Q: What is the target, and where does the binder sit on it?

A: It is a self-protective colicin-like immunity protein from Bradyrhizobium. The binder, a nanobody, is modelled against a patch of helices and loops. Every structure and binding verdict here comes from computation, not from experiment.

Q: The target sequence is: MNSLHTWLSQQHHGLHTFREFQQRLHDACKDEPDQQGLCRLLNAVVDNYVDTFDEEPLPVAVADHAYQRLLDLVADIDFDASAEQRLATINRVAASDLLH

The starting nanobody is: EVQLLESGGGLVQPGGSLRLSCAASGFTIEDFFMSWVRQAPGKGPEWVSGIMAGSGTTYYADSVKGRFTISRDNSKNTLYLQMNSLRAEDTAVYYCARYGSRGSGGRGNYRGQGTLVTVSS

Predicted structure:
């Protein structure tokens, strides 16, 4: 997760960055059997945003907001946290919306 | 049965003002990113303004900054667009739009039937 956050922190805020994030998230999670629920839920949050703007104009300020929300979500993820903390993180991610 | 009903359009002279309304039903507008989108005759849609779910932070296209104000009244479940200093290039059908789904994953976007604004001398 640290390398994914570092990569994300260096990107432009366009819709392509969010699609690339989904691919990199999949790669970071494929060898993490204990993280599959979190990874799928985070991907679903990003996928909803990507789908919302797939054929819509994306204003710069909205893109900047969604990007910062995603950065904050990724920063809060710790694959080495306790099972209790990971469950709390799963529930927080499941309730998240990048347009909130 | 998500419904969005725009009203308040009409004919106005350059420099004039109008207030558009969008009555929402079937959902709570505070829970969604809400926007105004316009489409001028023979042109593609142009995003005009938006208001974030929850926080109510507002955003504007450069072409309308300083002239238009988006707001919502959660008690009436209604979105507004105050348009001041209107220009001929503001002539368009104005649509109220709901983006995404609240809280947990994607749903399709919704738009109303629109309300026509004509700015002409």
């Amino acid at each position: 997760m640290n390398s994914l956050h570092t990569w994300l922190s260096q990107q432009h805020h366009g819709l392509h960055t969010f699609r690339e994030f989904q691919q990199r998230l999949h790669d970071a999670c494929k060898d993490e059997p204990d993280q599959q629920g979190l990874c799928r839920l985070l991907n679903a949050v990003v996928d909803n945003y990507v789908d919302t703007f797939d054929e819509e104009p994306l204003p710069v300020a909205v893109a900047d907001h969604a990007y910062q929300r995603l950065l904050d979500l990724v920063a809060d993820i710790d694959f080495d946290a306790s099972a209790e903390q990971r469950l709390a993180t799963i529930n927080r991610v499941a309730a998240s919306d990048l347009l909130h | 049965e998500v419904q969005l009903l725009e009203s308040g359009g009409g004919l106005v002279q350059p420099g004039g003002s109008l207030r558009l309304s969008c009555a929402a039903s079937g959902f709570t507008i505070e829970d969604f990113f809400m926007s105004w989108v316009r489409q001028a005759p023979g042109k593609g849609p142009e995003w005009v303004s938006g208001i974030m779910a929850g926080s109510g932070t507002t955003y504007y296209a450069d072409s309308v900054k300083g002239r238009f104000t988006i707001s919502r009244d959660n008690s009436k479940n209604t979105l507004y667009l105050q348009m001041n200093s209107l220009r001929a290039e503001d002539t368009a059908v104005y649509y109220c739009a709901r983006y995404g789904s609240r809280g947990s994953g994607g749903r399709g976007n919704y738009r109303g039937q629109g309300t026509l604004v004509t700015v002409s001398s």

Numbering each chain sequentially, without an antibody scheme, what touches what?

A: In the binder's CDR1, Phe33 rests against target Phe53, Val62 and Leu99. In CDR2, Met52 meets target Val62, His65 and Leu99, Ala53 meets target His100, and Tyr59 meets target Ala61. In CDR3, Tyr99 covers target Thr52 and Phe53, while Asn109 hydrogen-bonds to that threonine's backbone. From the framework, Trp47 lies on target Pro59, and Arg111 forms a salt bridge with target Glu56.

Q: Call the best design so far the parent. What does the binder replacement Ala53Tyr do?

A: It is predicted to destabilize the complex greatly. Alanine fits against target His100, whereas the tyrosine design has no reliable placement. The ring may be too bulky here.

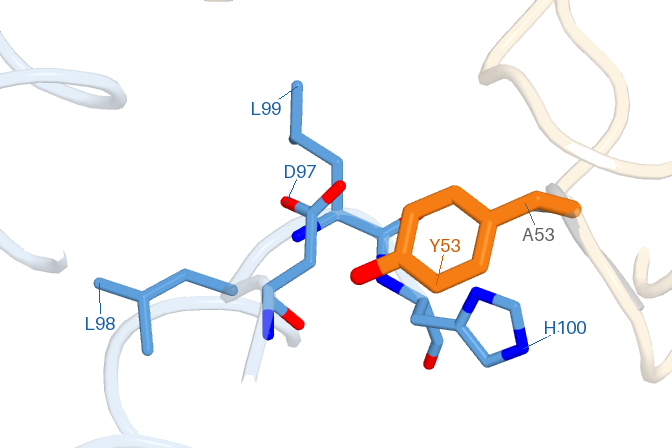
Ala53Tyr laid onto the parent's pose near target Asp97, Leu98, Leu99 and His100, with the old side chain gray, the new one orange and target residues blue. Throughout, dashed lines are the polar contacts of just the one model drawn; the description keeps to bonds found in a majority of the models.

Q: And Phe33Leu?

A: By the model, binding is about as likely, so the parent stays. Leucine keeps target Val62 and Leu99 but loses target Phe53, suggesting that this aromatic contact is dispensable.

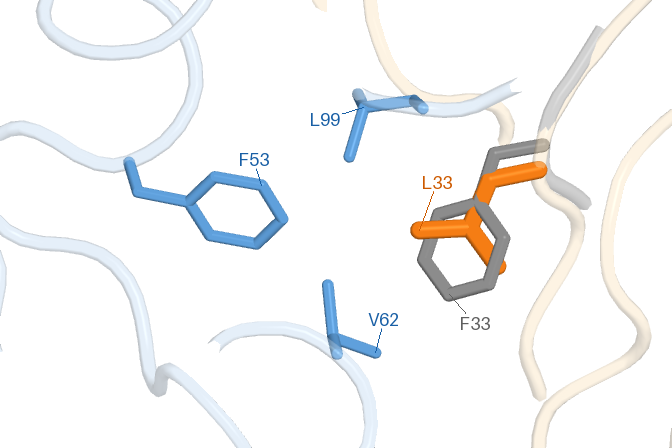
Phe33Leu beside target Phe53, Val62 and Leu99.

Q: What about Ala53Pro?

A: Predicted stability hardly changes, and the replacement is not kept. Proline touches target His100 as alanine does. Binder Pro45 gains contact with target Pro57, and the backbones of binder Ser101 and Arg102 bond to target Asn48 and Asp97 respectively, without evident benefit.

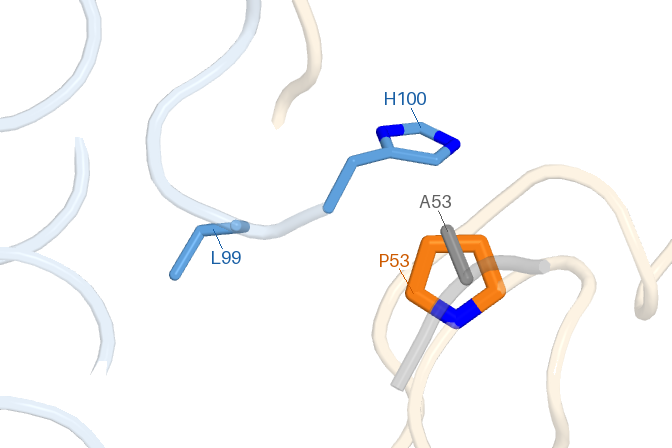
Ala53Pro beside target Leu99 and His100.

Q: How does Met52Phe/Ala53Pro/Ser101Arg fare?

A: This design is less likely to bind, by the model. In the parent, Met52 and Ala53 supply CDR2 packing and Ser101 grazes target Asn48. The new design cannot be placed with confidence, so contacts cannot show which replacement is responsible.

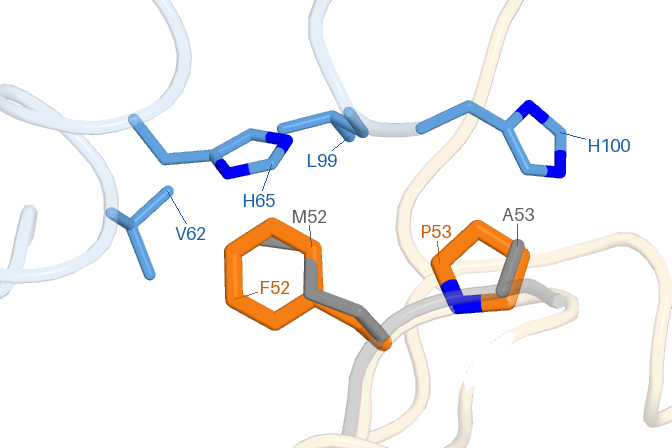
Met52Phe and Ala53Pro with target Val62, His65, Leu99 and His100.

Q: What comes of Phe33Leu/Met52Phe/Arg102Pro?

A: The combination is predicted to stabilize the complex and becomes the parent. Leu33 holds target Val62 and Leu99, while Phe52 keeps target Val62 and His65 but gives up Leu99. Pro102 brushes target Asn48, where arginine had no lasting partner. Binder Tyr59 also gains target Pro59 and Val62, and binder Ser104 gains a backbone hydrogen bond to target Asn48. The rearranged nonpolar side chains may fit better, and proline may shape CDR3, but no single replacement can take the credit.

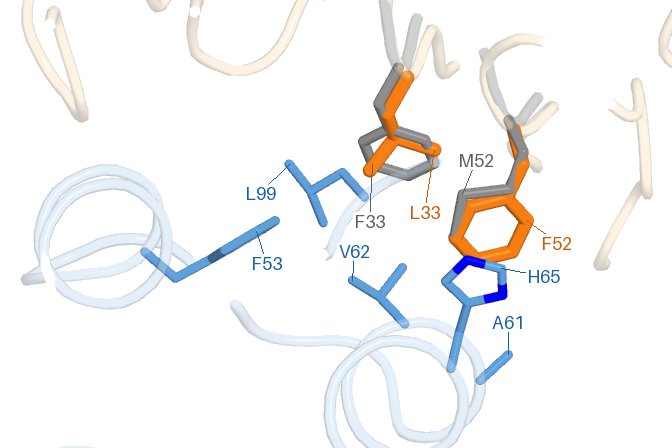
Met52Phe and Phe33Leu among target Phe53, Ala61, Val62, His65 and Leu99.

Q: What does Ser104Gln do?

A: It leaves predicted stability much the same and is set aside. Either residue bonds to target Asn48 through its backbone, which may be why the side chain matters little. An added contact between binder Tyr99 and target Glu56 brings no clear gain.

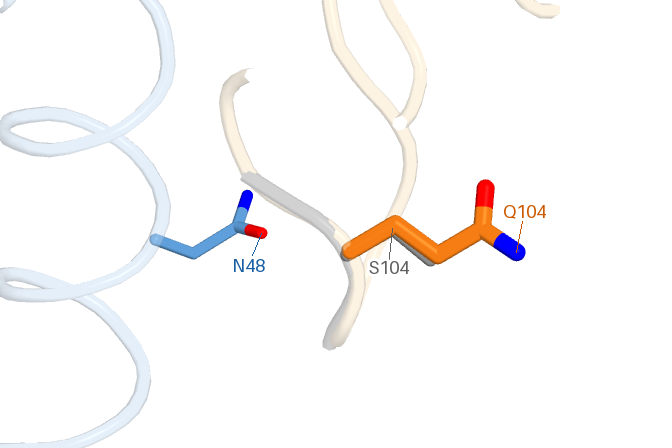
Ser104Gln beside target Asn48.

Q: And Ala53Pro on this parent?

A: Now it makes binding far more likely, by the model, and is carried forward. Both residues lie against target His100, so the contacts do not explain the gain. Proline restricts the backbone and might steady CDR2 in a shape that suits the three replacements already kept. Since it is neutral in the starting design, its value depends on context.

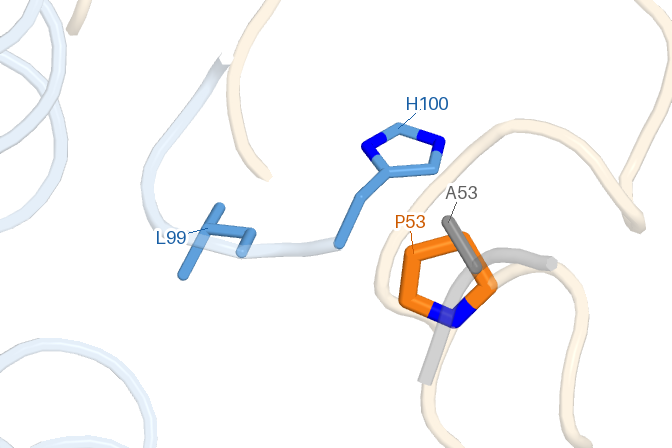
Ala53Pro with target Leu99 and His100.

Q: What happens with Ser101Gln?

A: The model finds little difference, so serine stays. The hydrogen bond to target Asn48 comes from the backbone and survives the replacement. Binder Pro102 picks up target Asp97, to no apparent advantage.

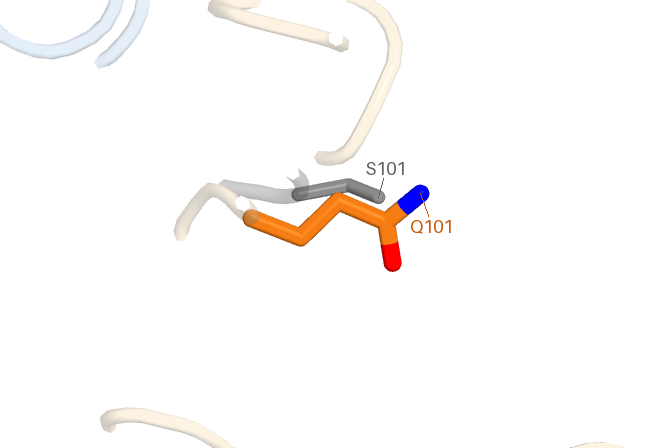
Ser101Gln, with no target residue near enough to be drawn.

Q: How about Tyr99Arg?

A: It is predicted to destabilize the complex. Arginine still lies on target Thr52 and Phe53 and even adds a salt bridge to target Glu56. Tyrosine's flat ring probably suits this surface better, and the charge pair may not repay the cost of shedding water.

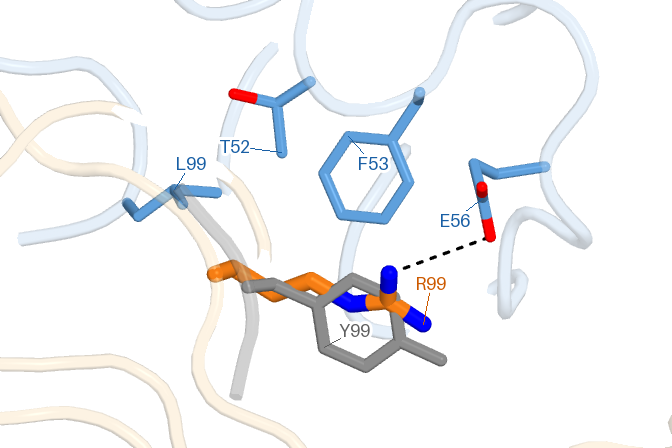
Tyr99Arg with target Thr52, Phe53, Glu56 and Leu99.

Q: And Tyr59Asp?

A: Binding becomes far less likely, by the model. Tyrosine spans target Pro59, Ala61 and Val62, but aspartate reaches only Ala61. A short, charged side chain seems a poor cover for this nonpolar patch.

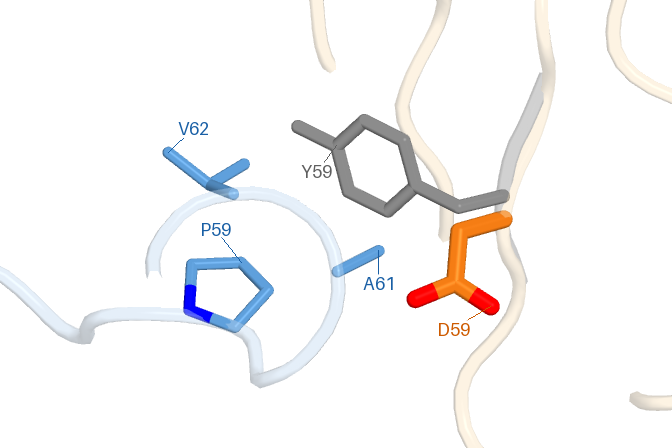
Tyr59Asp beside target Pro59, Ala61 and Val62.

Q: What does Phe52Gln/Ser104Asn/Gly105Lys do?

A: A large destabilization is predicted. Gln52 keeps contact with target His65 and hydrogen-bonds to it and to the backbone of target Leu99, but loses target Val62. Binder positions 104 and 105 both lose their bonds to target Asn48. The nanobody shifts, Tyr59 comes off target Pro59 and Val62, and Gly106 releases target Asp51. The new polar contacts apparently cannot offset these combined losses.

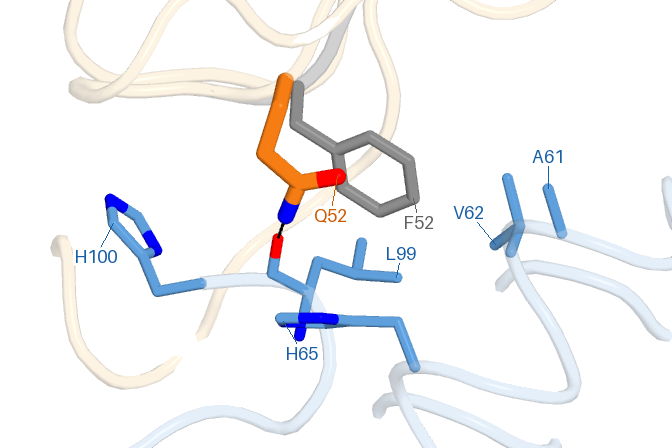
Phe52Gln among target Ala61, Val62, His65, Leu99 and His100.

Q: What about Tyr99Gly/Gly105Asn/Gly106Tyr?

A: By the model, this design is much less likely to bind, and no dependable arrangement emerges. It removes the ring lying on target Thr52 and Phe53, along with two glycines whose backbones bond to target Asn48 and Asp51. Lost packing, lost loop flexibility or both could be responsible.

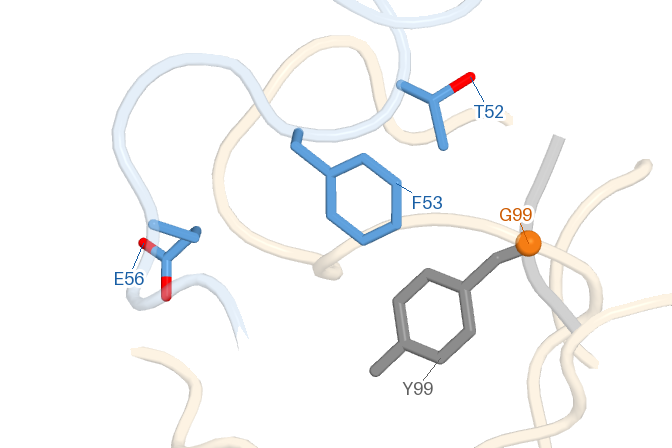
Tyr99Gly with target Thr52, Phe53 and Glu56.

Q: How does Leu33Lys fare?

A: It is predicted to destabilize the complex severely. Leucine sits against target Val62 and Leu99, while the lysine design finds no convincing position. Burying a charge against those hydrophobic side chains is the likely problem.

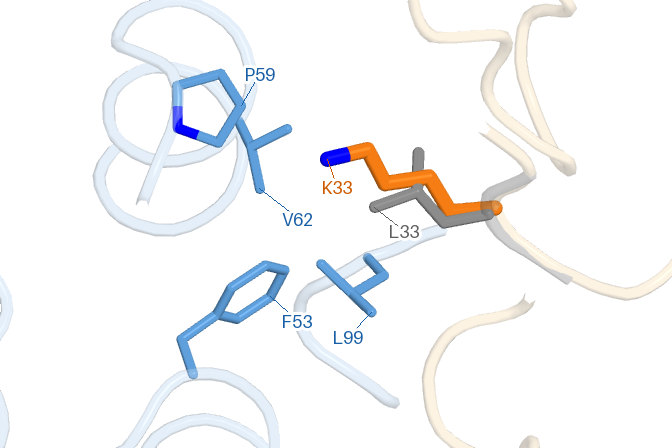
Leu33Lys laid onto the parent's pose near target Phe53, Pro59, Val62 and Leu99.

Q: And Gly103Leu/Ser104Gly/Gly106Ser?

A: Modelled binding is about as likely as before, so the parent stands. Gly103 only skims target Asn48, whereas leucine settles on target Ala44 and Val45. Meanwhile, binder positions 104 to 106 lose their backbone bonds to target Asn48 and Asp51. New hydrophobic packing may roughly balance the lost bonds.

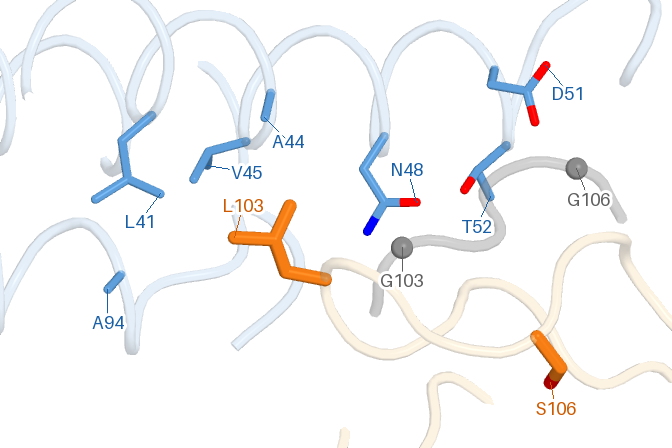
Gly103Leu and Gly106Ser with target residues including Ala44, Val45, Asn48 and Asp51.

Q: What comes of Asp31Ser/Leu33Phe/Tyr99Asp?

A: The model makes it far less likely to bind and offers no trustworthy structure. In the parent, Asp31 bonds through its backbone to target His100, and the other two residues provide packing. Aspartate at position 99 would remove a ring and might repel target Glu56, though its effect is not isolated.

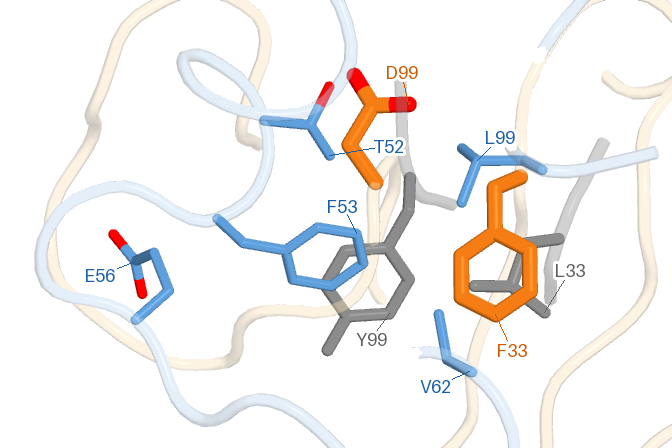
Tyr99Asp and Leu33Phe with target Thr52, Phe53, Glu56, Val62 and Leu99.

Q: What happens with Tyr59Ala/Ser101Tyr/Gly105Asp?

A: The complex is predicted to be much less stable. Of tyrosine's contacts, Ala59 retains only a faint touch on target Ala61. CDR3 also loses its backbone bonds from positions 101, 104 and 105 to target Asn48, and from Gly106 to target Asp51. Losses in either region could contribute.

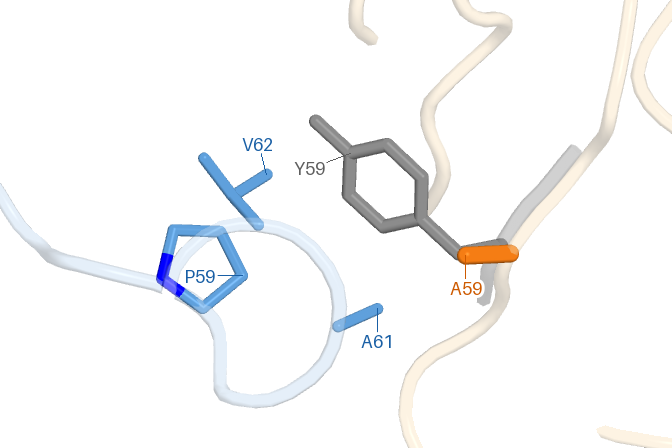
Tyr59Ala beside target Pro59, Ala61 and Val62.

Q: And Leu33Tyr/Pro53Asp/Gly105Leu?

A: Together they are predicted to destabilize the complex sharply, leaving its geometry uncertain. More polar side chains replace those facing target Val62, Leu99 and His100, and leucine replaces a glycine bonded to target Asn48. Any of these could spoil the fit.

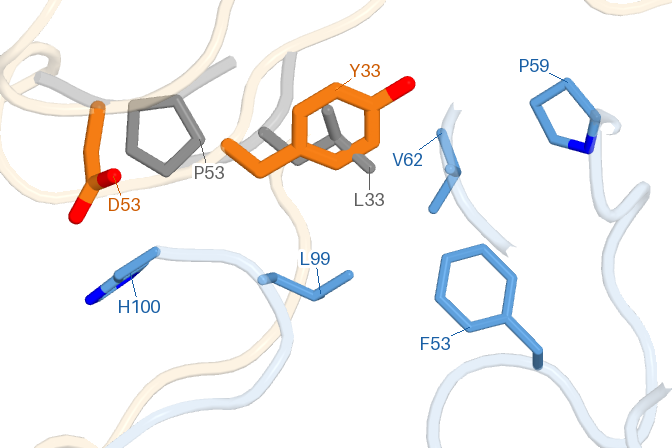
Leu33Tyr and Pro53Asp with target Phe53, Pro59, Val62, Leu99 and His100.

Q: Which design comes out best overall?

A: The one carrying Phe33Leu/Met52Phe/Ala53Pro/Arg102Pro. By the model, it is far more likely to bind than the starting nanobody, and its interface is confidently predicted.

Its sequence is: EVQLLESGGGLVQPGGSLRLSCAASGFTIEDFLMSWVRQAPGKGPEWVSGIFPGSGTTYYADSVKGRFTISRDNSKNTLYLQMNSLRAEDTAVYYCARYGSPGSGGRGNYRGQGTLVTVSS

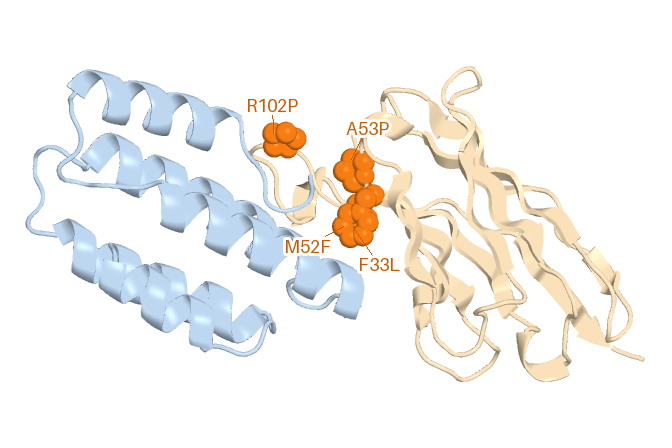
The whole final complex, with the target pale blue, the binder pale orange and side chains that differ from the start as orange spheres.

Q: What does this target want from a binder?

A: The predictions favor nonpolar cover around target Val62. Binder Leu33 extends that cover to target Leu99, Phe52 to target His65, and Tyr59 to target Pro59 and Ala61, with framework Trp47 on target Pro57 and Pro59. In that setting, which includes binder Pro102, they favor proline at binder position 53 against target His100. Binder Tyr99 suits target Thr52 and Phe53 better than a salt-bridging arginine does.

They also favor a CDR3 that offers its backbone to target Asn48 and Asp51. Glutamine is tolerated at binder position 101 or 104, and new packing may substitute for some of those bonds. They argue against charge at binder positions 33, 59 and 99, against a bulky ring at 53, and against trading aromatic packing for extra polar contacts.